Target, molybdopterin-guanine dinucleotide biosynthesis protein MobA from Micrococcales: MTDHQPVDGTDHPLADHEPPAPAGAAAHQPVGDDLHRWVLDLVDTLGVDPDAVDIDVLLDLARDVAHAVGRPAVPVTAFLVGCAVGADGGDRVALERAVARVQGRTAVWPGATT

Starting design, a 71-residue minibinder: SMLKRIIKRIIRQTAADYGPELVSEEEAQLFENLIDAFPDDEKSDDEGVFLIMYLFGARLGKPKAEKAAAS

Backbone model:
């Protein structure tokens, strides 16, 4: 019992992962909060229904398309998905239907043939 | 970057093909300025490009009768 198992969950202040290095965040990591502010500004500017916008869902889809098909397909797929959503009522249900259909296609997209 | 070039080509082609009823000059210029303002690193490129093009398509896919209700 002197083996110093973590007493009461108090490990040690030495295991701190946050070094107080004032690195200035490397000149700005742009994607996180800047991306959210960008999208909110665009939704307002363009008059798109906020229910049709889910950043996490859209970014996951972007990753799936780039991985399964290739980066040149990313903008084309995004445009087609947007058009489909707008024509399908422009709401959350339309977004989810379009995303599910595209994810079904990327999941089976052949690297080899069709 | 390459994705930025693809986006600009799509926007310009759509505006040329359908005219100001589908893509106004102000909208086309807005999207081009936003694309140029976005950082040129690879990950930001993929994410920003997707979101911009999605919003552009969603704006354009709306039925024409809804333009008055889009305020």
């Amino acid at each position: 019992m002197t083996d110093h198992q973590p007493v009461d969950g108090t490990d040690h202040p030495l295991a701190d992962h946050e070094p107080p290095a004032p690195a200035g965040a490397a000149a700005h990591q742009p994607v996180g909060d800047d991306l959210h502010r960008w999208v909110l500004d665009l939704v307002d500017t363009l008059g798109v229904d906020p229910d049709a916008v889910d950043i996490d869902v859209l970014l996951d889809l972007a990753r799936d398309v780039a991985h399964a098909v290739g980066r040149p397909a990313v903008p084309v797929t995004a445009f087609l998905v947007g058009c489909a959503v707008g024509a399908d009522g422009g709401d959350r249900v339309a977004l989810e239907r379009a995303v599910a259909r595209v994810q079904g296609r990327t999941a089976v997209w052949p690297g080899a043939t069709t | 970057s390459m994705l930025k070039r693809i986006i600009k080509r799509i926007i310009r082609q759509t505006a040329a093909d359908y005219g100001p009823e589908l893509v106004s000059e102000e909208e086309a210029q807005l999207f081009e300025n936003l694309i140029d303002a976005f950082p040129d690193d690879e990950k930001s490129d993929d994410e920003g490009v997707f979101l911009i093009m999605y919003l552009f398509g969603a704006r354009l896919g709306k039925p024409k009768a809804e333009k008055a209700a889009a305020s």

The site on MobA was largely helical and hydrophobic, running from W38, L42 and L46, past a pocket lined by L58, V81, V85 and L95, to P75 and F79, with R63 and R71 at its edge. The binder laid its third helix along this surface, flanked by its other two.

All structures and binding effects here were computed rather than measured. Each step was compared with the baseline, the best design up to then. Replaced residues are always the binder's, and the partners they touch are the target's.

## Step 1

The replacements were E42→Q, Y54→M and R59→K, all in helix 3. Y54 had filled the pocket and hydrogen-bonded to the A52 backbone, R59 had grazed L46 and V48, and E42 had no lasting partner. After these changes, predicted affinity was far lower. The binder could not be placed reliably, plausibly because the buried ring was gone, though Y54→M was not tested alone.

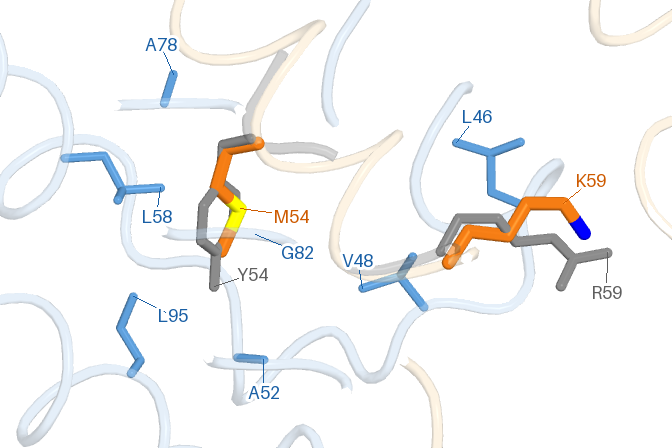
Y54→M and R59→K near target L46, A52 and L58, with old side chains gray, new ones orange and target residues blue. Throughout, dashed lines are the polar contacts of just the one model drawn; the text goes by what most predictions agree on, which may be fewer bonds.

## Step 2

This step combined F38→H, L55→Y and A70→S. The loop residue F38 had rested on L35 and W38, and L55 on L42 and V48, while A70 had no stable contact. The set was expected to weaken the complex. Y55 reached further, adding V43, L46 and V53, but H38 lost its partners, and that loss of hydrophobic cover may have mattered more.

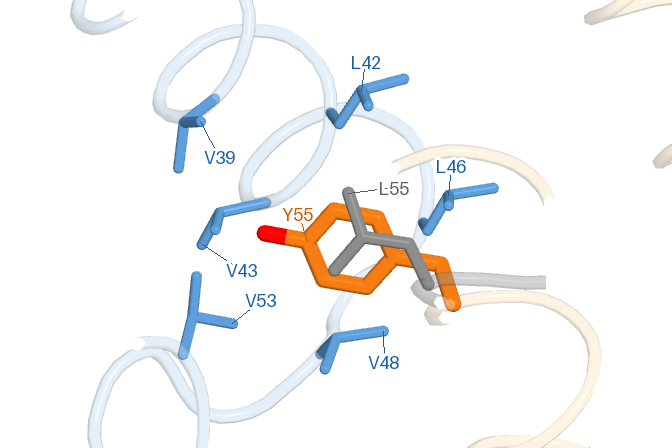
L55→Y among target L42, V43, L46 and V48.

## Step 3

P63→W replaced a helix 3 proline that had only brushed G86. The outcome was a predicted gain in binding, and the variant became the baseline. The contacts did not explain it: W63 found no steady partner, and binder G61 lost its backbone hydrogen bond to target A87. Removing a proline may have steadied the helix.

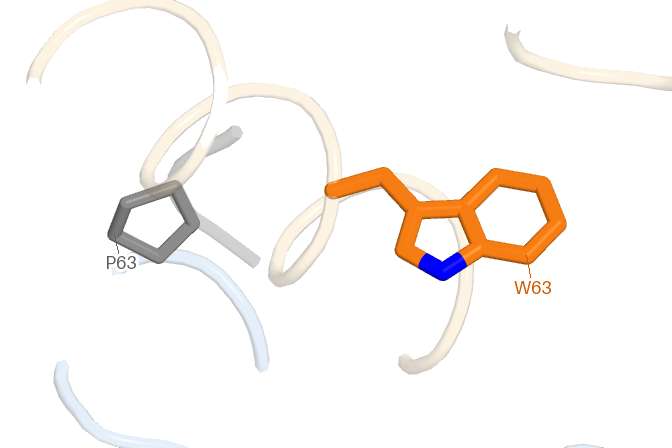
P63→W, with the old binder laid onto the new pose and no target residue near enough to draw.

## Step 4

I10→L, L60→S and G61→S came together. I10, in helix 1, had touched V76 and F79, L60 had touched F79, and G61 had skimmed C83, G86 and A87. For this variant, the modelled interface bound worse. S61 hydrogen-bonded to the C83 and A87 backbones, but S60 left F79, L10 left V76, and binder G57 lost its backbone bond to C83. The new polar bonds apparently did not repay those losses.

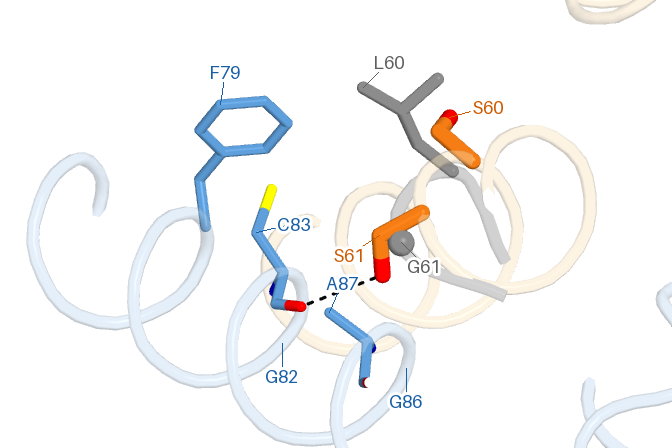
G61→S and L60→S beside target F79, C83 and A87.

## Step 5

D46→Q, Y54→M and G57→T altered a salt bridge to R71, the ring in the pocket, and a glycine whose backbone bonded to C83. Following these replacements, the binder was predicted to bind far less tightly. No dependable pose emerged. Y54→M was a suspect shared with step 1, and a branched threonine might also have crowded the target helix.

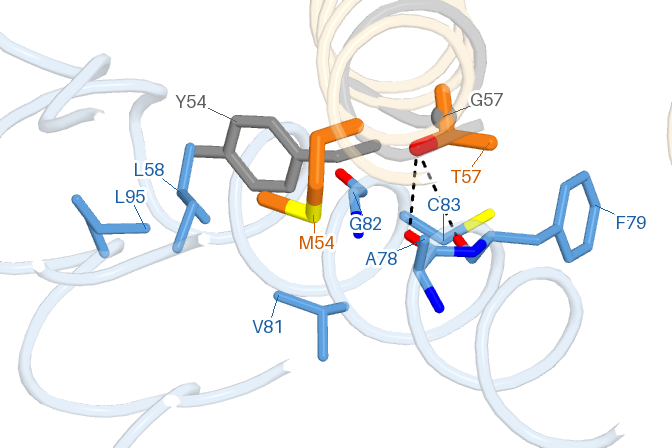
Y54→M and G57→T near target L58, G82 and C83.

## Step 6

D46→T alone replaced the aspartate paired with R71. After it, predicted affinity was higher, and T46 was carried forward. The threonine settled against A62 and R63, while binder D40 took over the salt bridge to R71 and binder E42 hydrogen-bonded to target H67. A small, partly nonpolar side chain probably suited this edge, where another acidic residue could meet the arginine.

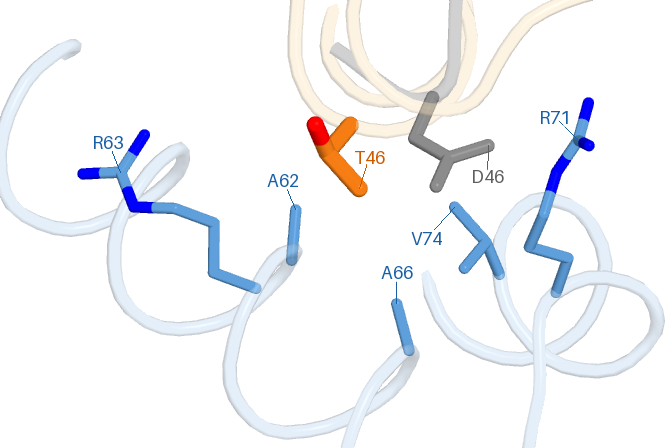
D46→T beside target A62, R63 and R71.

## Step 7

The next set was T14→M, P39→I and R59→Y. T14 had lightly touched F79, the loop residue P39 had grazed V31, and R59 had leaned on L46. Together they were expected to weaken the complex greatly. M14 packed against F79 and Y59 kept L46, but the links from binder D40 and E42 to target R71 and H67 disappeared. Losing the proline may have rearranged the stretch that carried them.

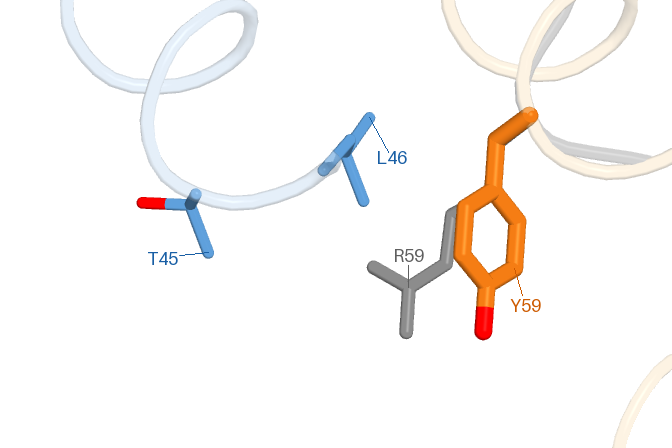
R59→Y next to target T45 and L46.

## Step 8

I7→A, L55→M and K64→L were made together. I7 had sat on P75, and L55 on V39, V43 and V48, while K64 had no regular partner. The computed outcome was a gain in binding, and all three entered the baseline. M55 lay against L42, L46 and V48. A7 hardly reached target P75, but binder I6 and I10 now packed there. A flexible methionine or a resettled helix 1 could each have helped.

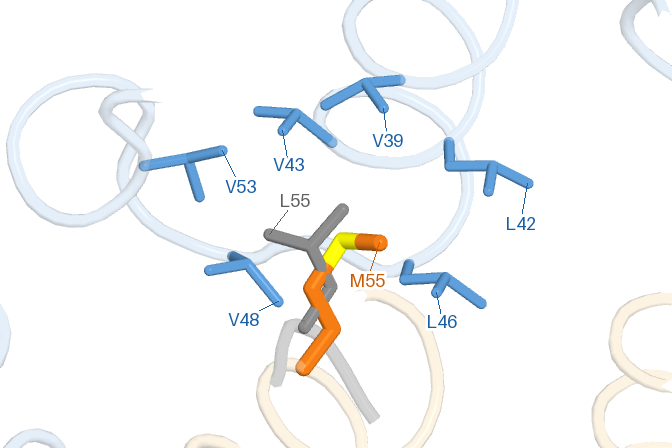
L55→M among target V39, L42, L46 and V48.

## Step 9

This step made L34→T, D45→T and A58→L. L34, in helix 2, had covered W38 and L42, D45 had formed a salt bridge with R71, and A58 had packed and backbone-bonded to G82. For this variant, the interface was predicted to bind better, and the set was kept. The binder's new L58 held the G82 bond and spread onto V48, A52 and V85. T34 retained only W38 and T45 had no steady contact, so the leucine's added packing was the likeliest cause, though it was not isolated.

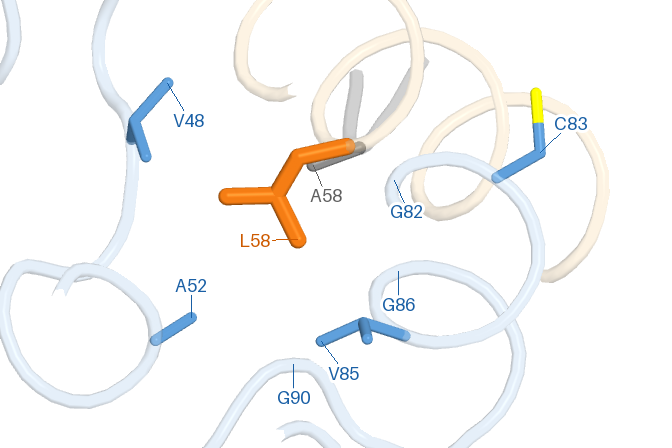
A58→L against target V48, A52, G82 and V85.

## Step 10

Y54→R replaced the ring enclosed by target A52, L58, V81, G82, V85 and L95. Following it, the binder was expected to bind far less tightly. R54 preserved the hydrogen bond to the A52 backbone but lost V81, V85 and L95. A charged group probably cost much to bury, and the slender chain seemed to fill the pocket poorly.

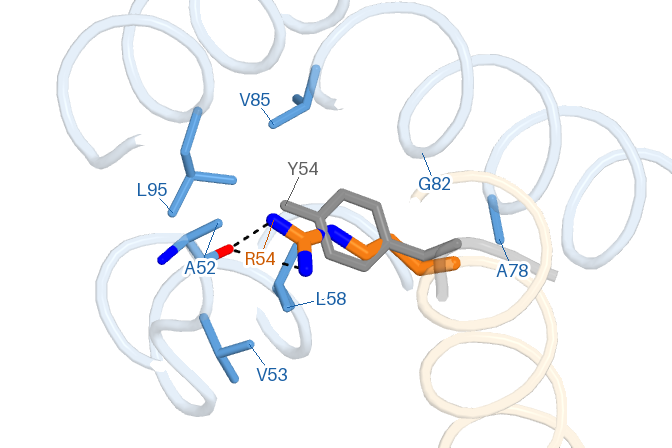
Y54→R among target A52, L58, V85 and L95.

## Step 11

The replacements were T14→M, M53→Y and M55→I. T14 had brushed F79, M53 had lain across P75 and F79, and M55 had met V39 and L42. After them, computed affinity was far lower. M14 still only grazed F79, Y53 added A78, and I55 traded V39 for V53. Binder M2, L3 and I6 each lost packing, suggesting that the stiff tyrosine may have displaced helix 1.

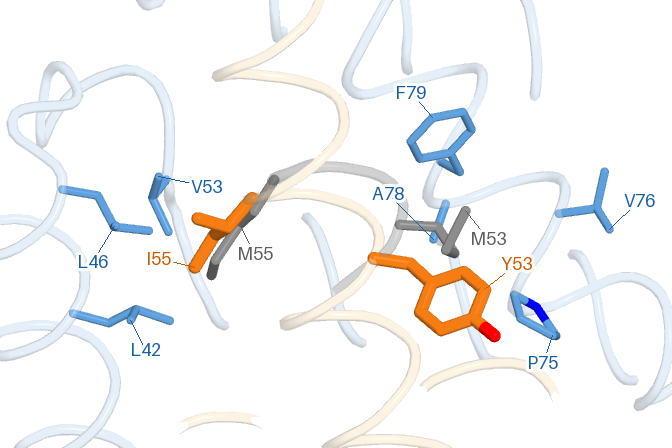
M55→I and M53→Y near target L42, V53, P75 and F79.

## Step 12

E47→I, G57→K and K62→W all fell in helix 3. E47 had touched L59 and paired with R63, G57 had backbone-bonded to C83, and K62 had rested on G86. The combination was expected to weaken the complex severely. With no trustworthy pose, the cause stayed uncertain; the removed acid and a long lysine at a close backbone approach were both candidates.

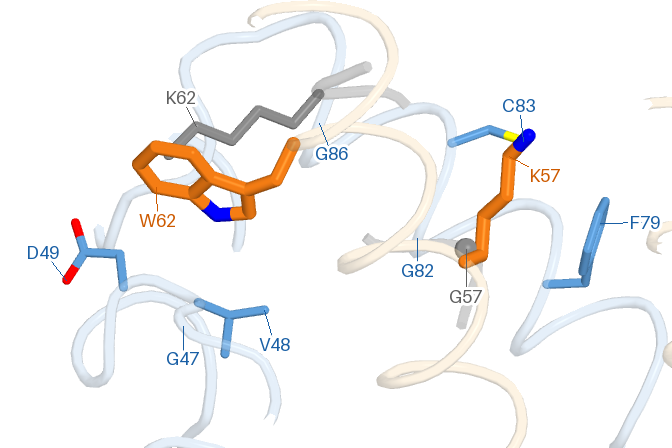
G57→K and K62→W near target F79, C83 and G86.

## Step 13

M55→L restored the starting residue where methionine had touched V39 and L42. The predicted outcome was no real change in binding, so M55 stayed. The leucine kept L42 alone. Either side chain seemed adequate here, which cautioned against crediting step 8 to the methionine.

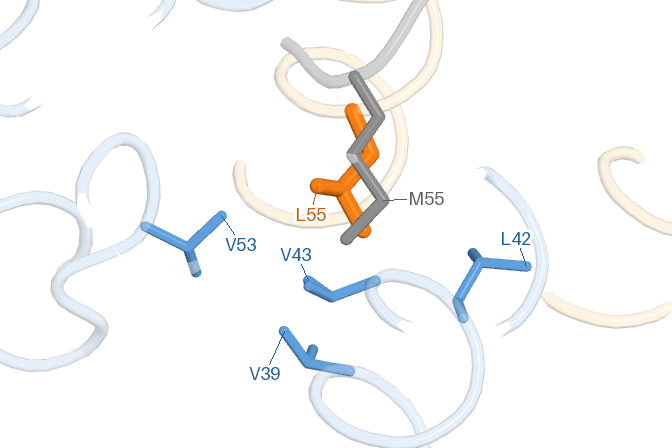
M55→L beside target V39 and L42.

## Step 14

I10→H, F31→V and E47→N changed a residue in each helix. I10 had contacted P75, V76 and F79, F31 had covered L46, and E47 had engaged L59 and R63. For this variant, the modelled interface bound worse. H10 kept only F79, V31 fell short of L46, and N47 held L59 without the salt bridge. Any of these losses could have contributed.

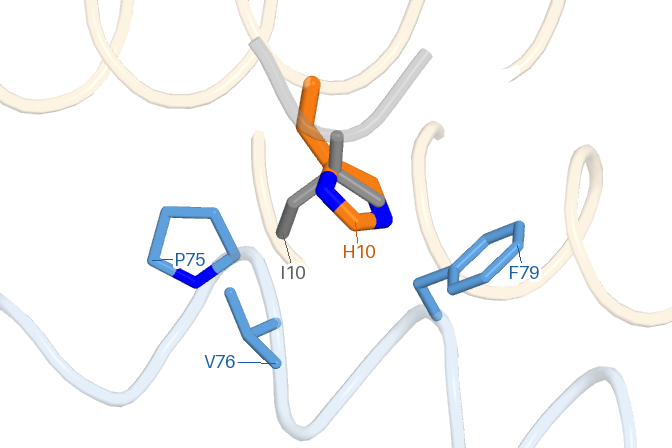
I10→H facing target P75, V76 and F79.

## Step 15

Y54→F removed the hydroxyl from the pocket residue that hydrogen-bonded to the A52 backbone. Following it, the binder was predicted to bind about as tightly as the baseline, which kept Y54. F54 lost the bond but preserved all the packing. Since arginine had kept the bond and fared far worse, the hydrophobic ring appeared to be what counted.

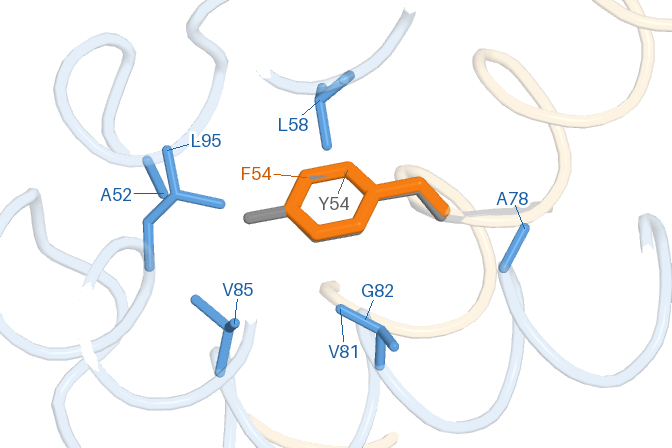
Y54→F among target A52, L58, V81, V85 and L95.

## Step 16

This step joined L3→F, F38→Y and F50→N. L3 had touched R71, V74 and P75, F38 by now had no stable partner, and F50 had nestled among target L58, L61, A62, V74 and A78. After the changes, predicted affinity was lower. F3 lost V74 and Y38 reached L35. N50 hydrogen-bonded to the target's L58 backbone but gave up L61 and A78, probably leaving a nonpolar hollow underfilled.

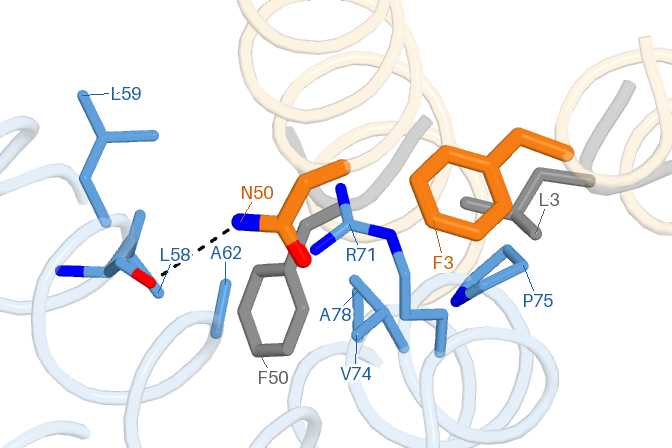
F50→N and L3→F near target L58, A62, V74 and P75.

## Step 17

I6→M changed a helix 1 residue lying on P72 and P75. It was expected to leave the complex essentially unchanged, and I6 was retained. M6 touched the same prolines, although binder M53 slipped off P75. This patch seemed to accept either hydrophobic shape.

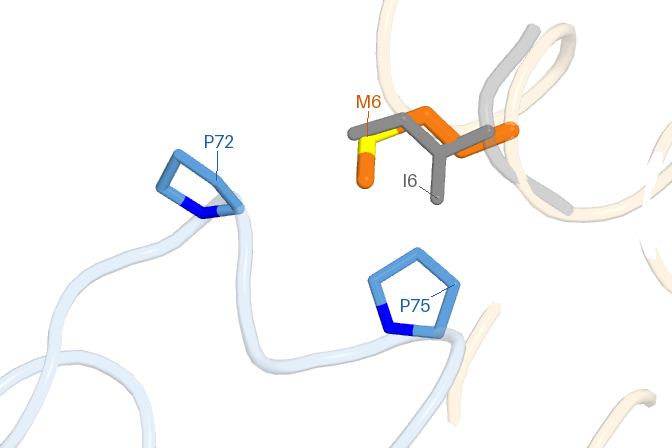
I6→M over target P72 and P75.

## Step 18

E47→V, F50→V and G57→Y replaced the partner of R63, the ring between L61 and V74, and the glycine bonded to C83. The outcome was a predicted loss of binding. V47 kept L59 but no salt bridge, and V50 reached only target L58 and L59. Y57 lay on F79, G82 and C83 without the backbone bond. Bulk at 57 could thus be accommodated, but apparently did not offset what was lost.

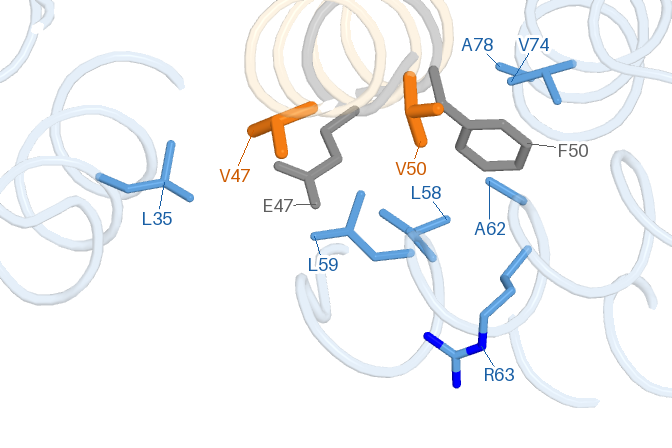
F50→V and E47→V near target L58, L59 and R63.

## Step 19

I10→M exchanged the side chain resting on P75, V76 and F79. For this variant, the computed interface bound no differently, and the baseline stood. M10 covered the same residues. Leucine and histidine had each covered less, so methionine's flexible, nonpolar chain may have matched the patch more closely.

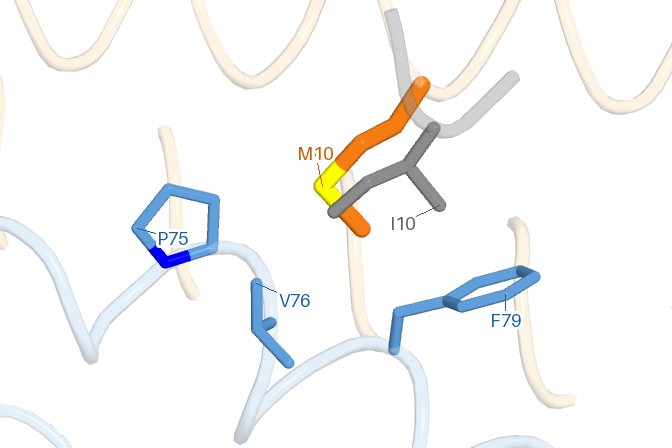
I10→M against target P75, V76 and F79.

## The best design and what the target favored

The best design was the step 9 variant, predicted to bind far better than the start. It carried I7→A, L34→T, D45→T, D46→T, L55→M, A58→L, P63→W and K64→L.

Final sequence: SMLKRIAKRIIRQTAADYGPELVSEEEAQLFENTIDAFPDDEKSTTEGVFLIMYMFGLRLGKWLAEKAAAS

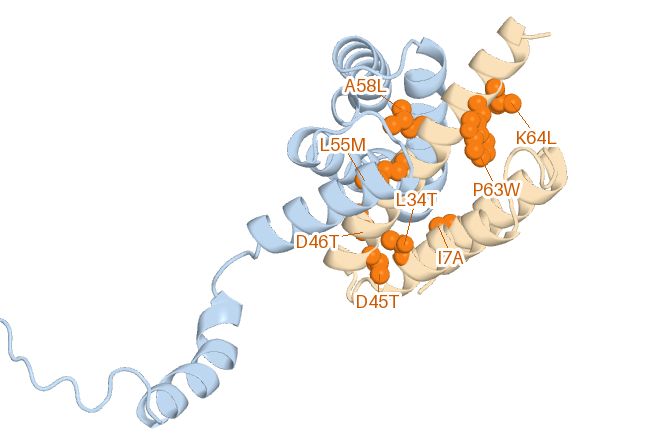
The final complex, with the target pale blue, the binder pale orange and side chains that differ from the start as orange spheres.

The predictions favored a hydrophobic face on binder helix 3, centered on tyrosine or phenylalanine at 54, with leucine or methionine at 55. Combined replacements also pointed, less firmly, to phenylalanine at 50, leucine at 58 and glycine at 57. On helix 1, isoleucine or methionine served at 6 and 10, covering the target from P72 to F79. At the charged edge, threonine was preferred to aspartate at binder 46, while binder E42 and E47 paired with target R71 and R63.

The predictions argued most directly against arginine at 54 and, relative to tryptophan, proline at 63. Sets that put small or polar residues at 50 or 60, removed the acid at 47, or replaced P39 or M53 also lowered predicted binding. New hydrogen bonds did not appear to make up for lost hydrophobic packing.